# Mutations in a minibinder against LolA

The site on LolA, the outer membrane lipoprotein carrier protein of Pseudomonadota, posed a problem of mixed chemistry. Its strands and loops set leucine, methionine and valine among many arginines and lysines. A binder had to cover the nonpolar groups while leaving the charged tips in water or giving them partners.

The target sequence was: MPATATLIASLRRAPPADTVYAEVRFLHMLRRPMLLRGQLHYGGAGQLGKRVEVPYRETTTISGSEVSVQREGKVERKFSLERAPELGALLGGFSALLGGDAAALNRDFVVVAMQHNADWRLTLTPRSPVLAKQLKSMTVDGRANEPRCFTLDETDGDASTMLLGELAQSALGEPPTRAAVTKLCSGDTR

The 64-residue starting binder was: MEDPIIDNVELINIEKKDGYFRFFRLVEYEGRKYPIAIDFPDDIYATDSAILRKLNKKLKKRLQ

This is the structural model for those sequences.
């Protein structure tokens, strides 16, 4: 297998798999980034979950094409991914990565890999014009067979980074900066 | 920036209406209260970022 496909295959997770995360959202309209903490859930193909635990409690569940969002104390909201094809493509990318499925990932994204020692970076550029209008790229930083950060760069200048596992507990500064987060995620991949 | 900004999603209230969800917050600024609300169809995935963008756009328009 090509080196990139071998790397992606090594990321395969046996469901169920859960990990803690810290998410920093750099929205250009906000003076300070948003900081969220919680857990991610992988239940196999088409089964993803995201729980926010701090600063509020919220559960998002994806089952096939159905998305359910419930913030504690608020009314549950349900949607179909058929009405959000750009989100569907993004979630398909996450599922392909966690399933170790390079072919599935390459169908929706142009994939470029960089490696230095055990550290690596995958840069995913959307093929779909619909997703590309909103998302410039998704970057996955990792070490060995473990993803450590997911970064979304939007076309409007907004960005977000999810730091996973051990990195989720890192000191991020007050306020967190994009440069500091990028440095944490990059490791030795230059 | 001196102008107020909505940056706390926990304080955004959500009300289900017929065919849509209303997201709203009361903003206090210079001794005045500004009720800011936006609506999303109830079958669309409204992300926190989209909600914040729409609320803040409307807030800035009200403060002009």
């Amino acid at each position: 297998m090509p080196a990139t496909a071998t790397l992606i295959a090594s990321l395969r997770r046996a469901p169920p798999a859960d990990t803690v995360y810290a998410e920093v959202r750099f929205l250009h309209m906000l003076r300070r980034p948003m900081l969220l903490r919680g857990q991610l859930h992988y239940g196999g193909a088409g089964q993803l979950g995201k729980r926010v635990e701090v600063p509020y409690r919220e559960t998002t569940t994806i089952s096939g094409s159905e998305v359910s969002v419930q913030r504690e104390g608020k009314v549950e909201r349900k949607f179909s991914l058929e009405r959000a094809p750009e989100l569907g493509a993004l979630l398909g990318g996450f599922s392909a990565l966690l399933g170790g499925d390079a072919a599935a990932l390459n169908r929706d994204f142009v994939v470029v890999a960089m490696q230095h020692n055990a550290d690596w970076r995958l840069t995913l550029t959307p093929r779909s014009p619909v997703l590309a209008k909103q998302l410039k790229s998704m970057t996955v930083d990792g070490r060995a067979n473990e993803p450590r950060c997911f970064t979304l760069d939007e076309t409007d200048g907004d960005a977000s980074t999810m730091l996973l596992g051990e990195l989720a507990q890192s000191a991020l500064g007050e306020p967190p900066t994009r440069a500091a987060v990028t440095k944490l995620c990059s490791g030795d991949t230059r | 920036m001196e102008d107020p900004i909505i940056d706390n999603v926990e304080l955004i209230n959500i009300e289900k209406k017929d065919g849509y969800f209303r997201f709203f917050r009361l903003v206090e600024y210079e001794g005045r209260k500004y009720p800011i609300a936006i609506d999303f169809p109830d079958d669309i995935y409204a992300t926190d970022s989209a909600i914040l963008r729409k609320l803040n756009k409307k807030l800035k328009k009200r403060l002009q």

Every structure and outcome here reflects a prediction model's view of the interface, not a laboratory measurement.

## K16L

K16L on the binder sent predicted binding far below that of the starting design. K16, in the first strand, had rested against target V75, and with leucine the binder could not be placed reliably. Leucine would ordinarily suit a valine neighbour, so this contact did not explain the loss. Lysine was kept.

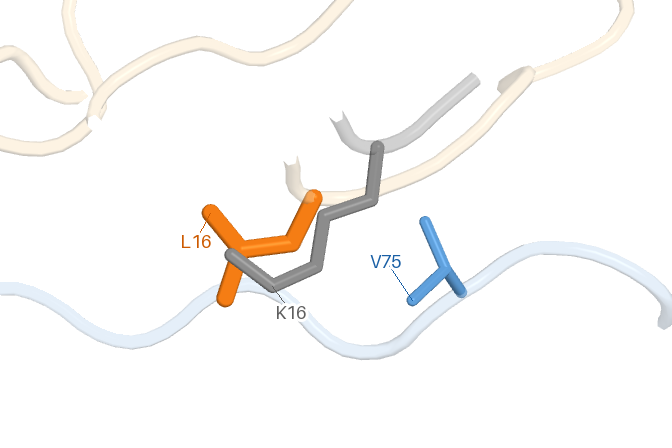
K16L is laid onto the earlier design's pose, with the old side chain gray, the new one orange and target V75 blue. The close-ups each come from a single predicted structure, whose polar contacts are dashed; the text counts only contacts that most of the models share.

## A46P

As a variant of the starting design, A46P was predicted to be a much weaker binder. The backbone of binder loop residue A46 had formed a hydrogen bond with target R77, whereas the mutant had no dependable pose. Proline lacks an amide hydrogen and restricts the backbone, which may have distorted the loop. Alanine stayed.

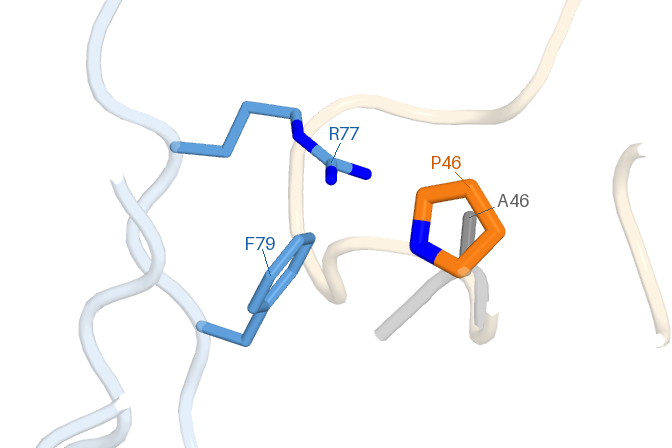
A46P is laid onto the earlier design's pose beside target R77 and F79.

## M1Q/I5D

The M1Q/I5D mutant was expected to bind far more strongly and became the best design so far. Binder position 1 had no lasting contact before or after. At loop position 5, isoleucine had lain against target L30, while aspartate lay against target R31.

The pose also shifted. Binder I6 gained backbone-to-backbone hydrogen bonds with target M29 and R31 and took over the contact with L30. Binder V9 and E10 left target Y56, and V9 lost its backbone hydrogen bond to target R71. The new backbone pairing plausibly outweighed those losses, but neither mutation could be credited alone.

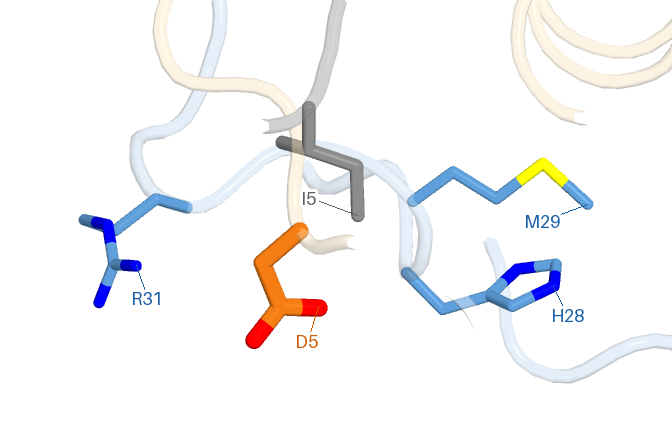
I5D is shown near target H28, M29 and R31, with the old binder laid onto the new pose.

## I14L

I14L left predicted binding about level with the best design so far. At this position in the binder's first strand, both isomers touched target K74, V75 and R77. Either aliphatic shape apparently suited the valine and the hydrocarbon stems of the basic residues. Isoleucine was retained.

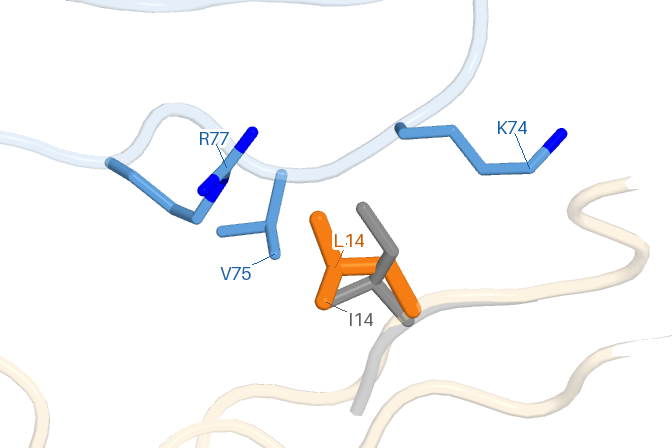
I14L is shown with target K74, V75 and R77.

## K16D

Made on the best design so far, K16D was a far weaker binder in the prediction and was dropped. Binder K16 had only grazed target V75 in the shifted pose, yet aspartate left no convincing placement. Both a nonpolar and an acidic replacement had now fared badly, suggesting that the lysine's charge or reach mattered in a way its direct contacts did not reveal.

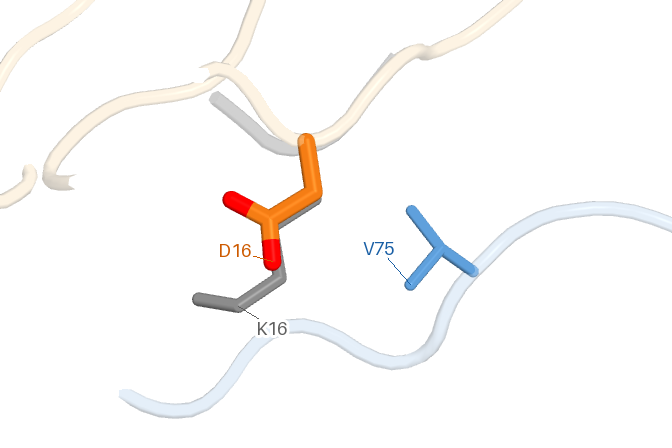
K16D is laid onto the earlier design's pose next to target V75.

## I12D/T47H

The I12D/T47H mutant was computed to bind much less strongly and was discarded. Binder I12, in the first strand, had only brushed target K74, as binder loop residue T47 had target E86. The mutant could not be positioned with confidence. Aspartate may have destabilized the strand, or histidine may have crowded the loop, but their effects could not be separated.

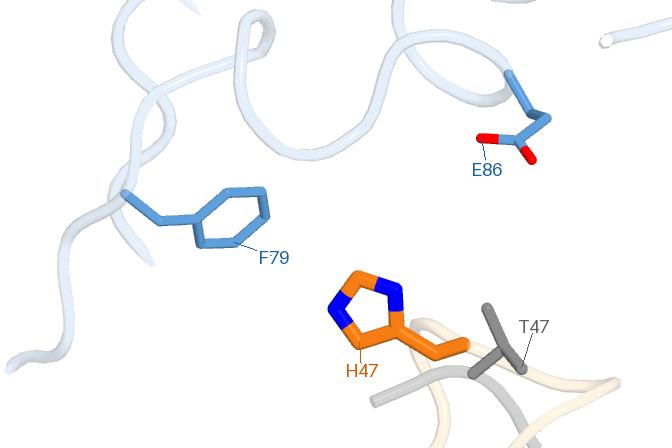
T47H is shown with target F79 and E86.

## D5L

D5L raised predicted binding over the best design so far and was carried forward. Aspartate in this binder loop had touched target R31, and leucine kept that contact while also reaching target M29. A negative charge was evidently unnecessary here. Leucine probably gained by covering both the methionine and the nonpolar stem of the arginine.

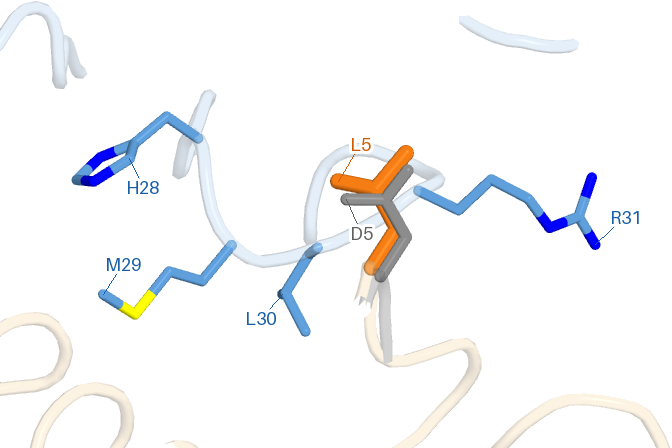
D5L is shown beside target H28, M29, L30 and R31.

## F21Y

As a variant of the best design so far, F21Y was modelled as an about equally effective binder. Either ring, projecting from the binder's second strand, sat against target V75 and R77. Neither the added hydroxyl nor a new contact between binder L11 and target K74 brought a clear benefit, and phenylalanine stayed.

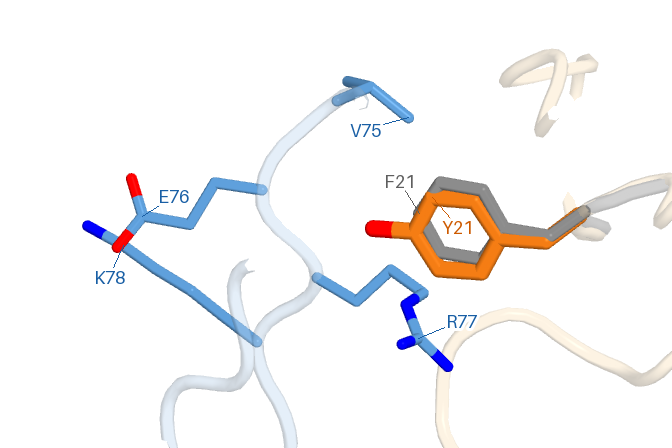
F21Y is shown with target V75, E76, R77 and K78.

## I6W/I14F

The I6W/I14F mutant was predicted to bind far less strongly and was set aside. In the binder's first strand, I6 had paired with the backbone of target M29 and R31 and touched L30, while I14 had met target K74, V75 and R77. With both enlarged, no reliable pose emerged. The aromatic rings may have been too bulky for these close approaches, though either mutation alone could have been responsible.

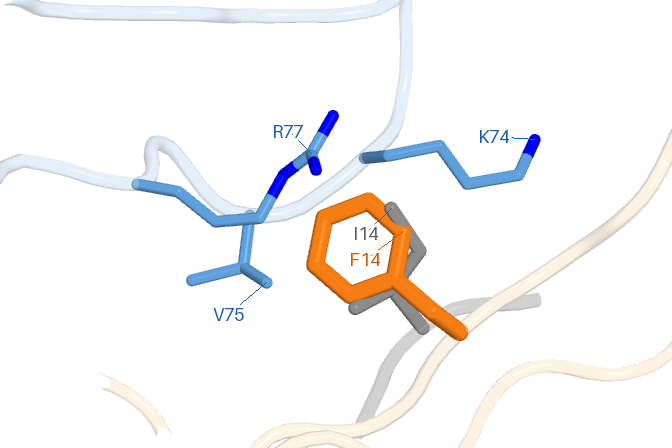
I14F is laid onto the earlier design's pose by target K74, V75 and R77.

## A46P in the M1Q/I5L background

A46P took predicted binding far below the best design so far and was again rejected. This time neither alanine nor proline at binder position 46 held a steady contact, yet the mutant adopted a different pose. The earlier hydrogen bond to target R77 therefore could not account for both results. An effect of proline on the loop's shape fitted them better.

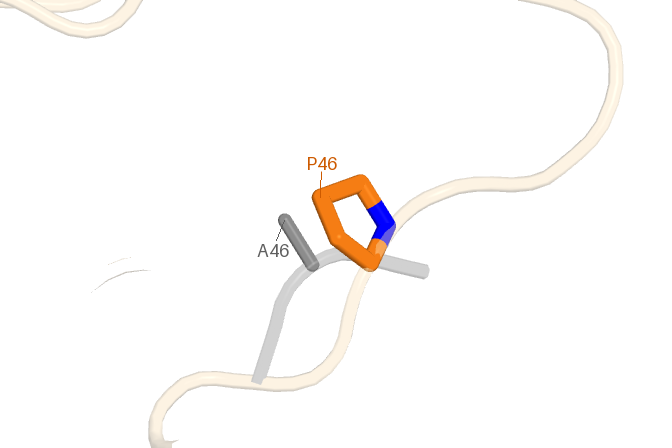
A46P is shown with the old binder laid onto the new pose and no target residue near enough to draw.

## F21E

Compared with the best design so far, F21E was a weaker binder in the model and was not kept. Binder F21 had covered target V75 and R77. Glutamate stayed against R77 and formed a salt bridge with it, but lost V75.

Elsewhere, binder L11 reached target K74, binder K16 met target V75 and hydrogen-bonded to the backbone of target E76, and binder R25 moved away from the like charge of target R71. The decline despite these changes suggested that a ring covering the valine, whether phenylalanine or tyrosine, was worth more than the salt bridge.

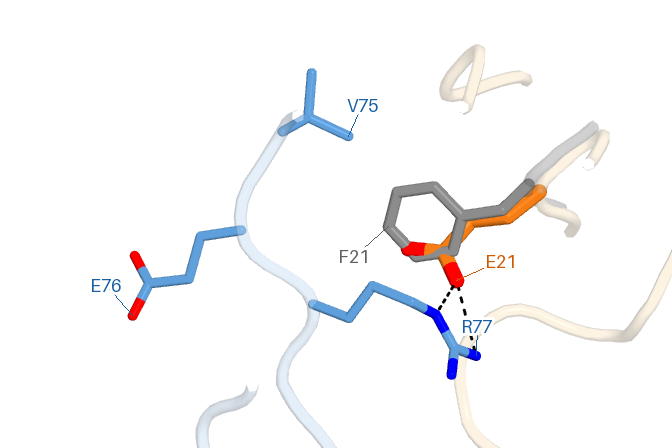
F21E is shown with target V75, E76 and R77.

## I6E

The I6E mutant was expected to bind much less strongly, so isoleucine remained. Binder I6 had joined the backbone of target M29 and R31 and leaned on L30, while glutamate gave no trustworthy pose. Glutamate can make the same backbone bonds in principle. The loss thus implied that a nonpolar, strand-favoring side chain helped hold that pairing in place.

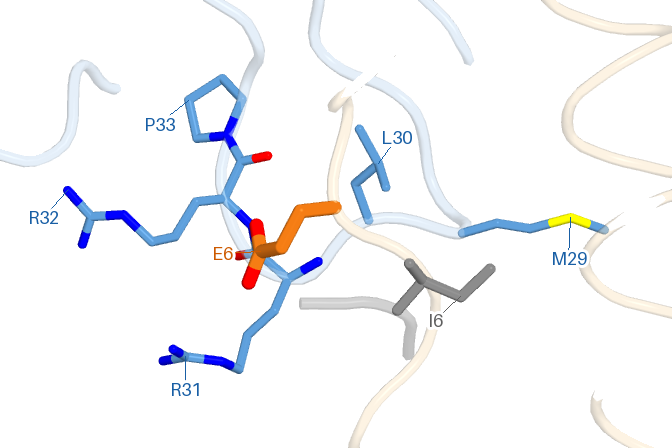
I6E is laid onto the earlier design's pose along target M29, L30, R31, R32 and P33.

## S49H

S49H left computed binding essentially flat against the best design so far. Serine, in the binder's first helix, had hydrogen-bonded to target E154 and D158, whereas histidine bonded to target D156. One polar arrangement seemed to substitute for another on this acidic patch, and serine was kept.

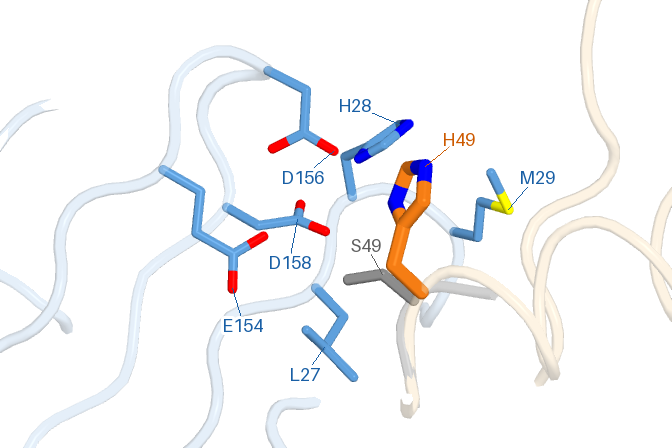
S49H is shown among target L27, H28, M29, E154, D156 and D158.

## D48E

As a variant of the best design so far, D48E was predicted to be a far weaker binder. From the binder's first helix, D48 had fitted against target R25, L27 and M34 and formed a salt bridge with that arginine. Glutamate made no persistent contact, and the pose changed. Since the charge was the same, the extra methylene probably spoiled a close geometric fit. Aspartate stayed.

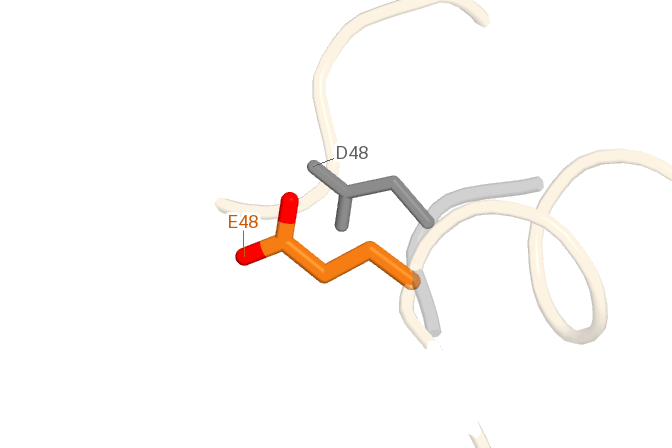
D48E is shown with the old binder laid onto the new pose, where no target residue lies close enough to draw.

## F23D

The F23D mutant was expected to bind about as strongly and was not adopted. In the binder's second strand, phenylalanine had lain against target R77, and aspartate made a salt bridge with it instead. Binder R25 also came near the like charge of target R77, and binder S49 lost its hydrogen bond to target E154. Position 23 may have tolerated an acid better than position 21 because its ring had no valine contact to give up.

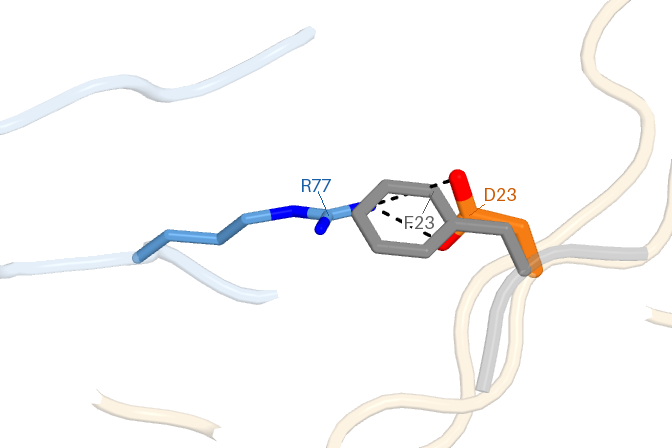
F23D is shown with target R77.

## N56R

N56R moved predicted binding up, and the mutant became the best design so far. At this position in the binder's first helix, both asparagine and arginine touched target M29. Binder D7 gained contact with target R31, while binder S49 lost its hydrogen bonds to target E154 and D158, and binder R53 left target M29. Arginine's longer stem may have covered the methionine better, although the mixed changes did not establish a cause.

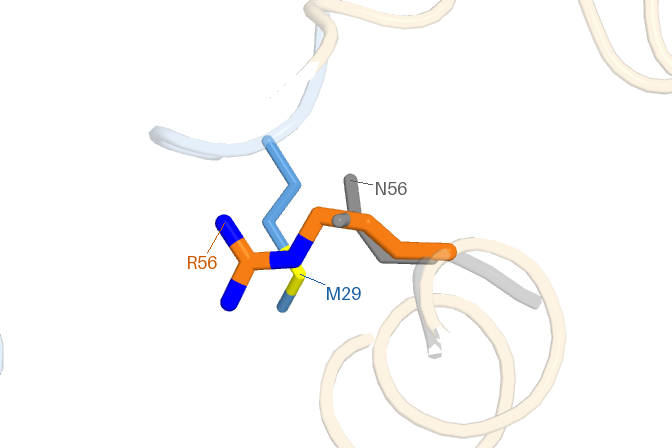
N56R is shown with target M29.

## L5I

Built on the best design so far, L5I was modelled as a roughly equal binder, and leucine was retained. Binder L5 had touched target M29 and R31. Isoleucine touched target L30 and R31 and added a backbone hydrogen bond to R31, so either isomer appeared to serve this loop. Because isoleucine was also the starting residue, its removal alone seemed an unlikely explanation for the large gain from M1Q/I5D, though the backgrounds differed.

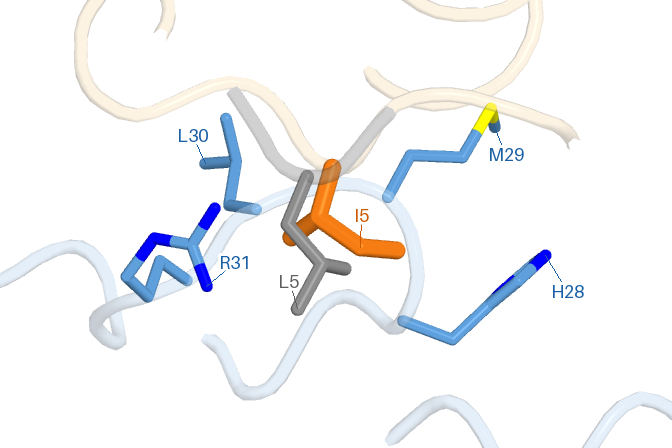
L5I is shown beside target H28, M29, L30 and R31.

## M1Q/I5L/N56R

The best design overall carried M1Q/I5L/N56R, with position 5 having passed through aspartate. Its interface was modelled with confidence, and its predicted binding was far stronger than that of the start.

Its sequence was: QEDPLIDNVELINIEKKDGYFRFFRLVEYEGRKYPIAIDFPDDIYATDSAILRKLRKKLKKRLQ

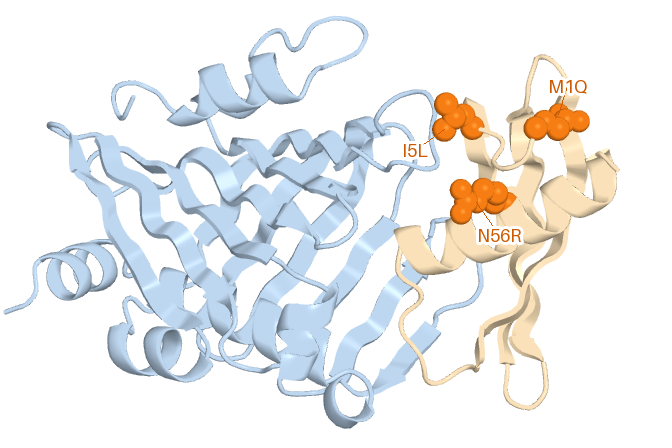
The whole final complex is shown with the target pale blue, the binder pale orange and the side chains that differ from the start as orange spheres.

## What the predictions favored

Around target L27 to R31, the predictions favored backbone pairing surrounded by nonpolar contact. Binder I6 supplied the pairing, and leucine or isoleucine suited position 5. Binder L52 covered target L27, M29 and L30, arginine was preferred to asparagine at binder position 56, and binder D7 formed a salt bridge with target R31.

Around target K74 to R77, they favored an aliphatic residue at binder position 14 and an aromatic ring at 21, while 23 accepted phenylalanine or aspartate. Binder position 48 called for the short acid, aspartate, against target R25, whereas 49 took serine or histidine. Binder Y45 against target F79 and L87, binder D43 paired with target R83, and binder L11 against target R71 also lined the interface, though, like D7 and L52, they were never varied. The possible repulsion between binder R25 and target R71 remained.

The changes to avoid in the binder were glutamate at 6, 21 or 48, proline at 46, leucine or aspartate in place of K16, and the pairs I6W/I14F and I12D/T47H. Despite the site's many basic residues, no single mutation to an acid improved predicted binding. The predictions favored keeping its nonpolar surfaces covered, including the arginine and lysine stems, and placing acids only where they fitted without uncovering a hydrophobic residue.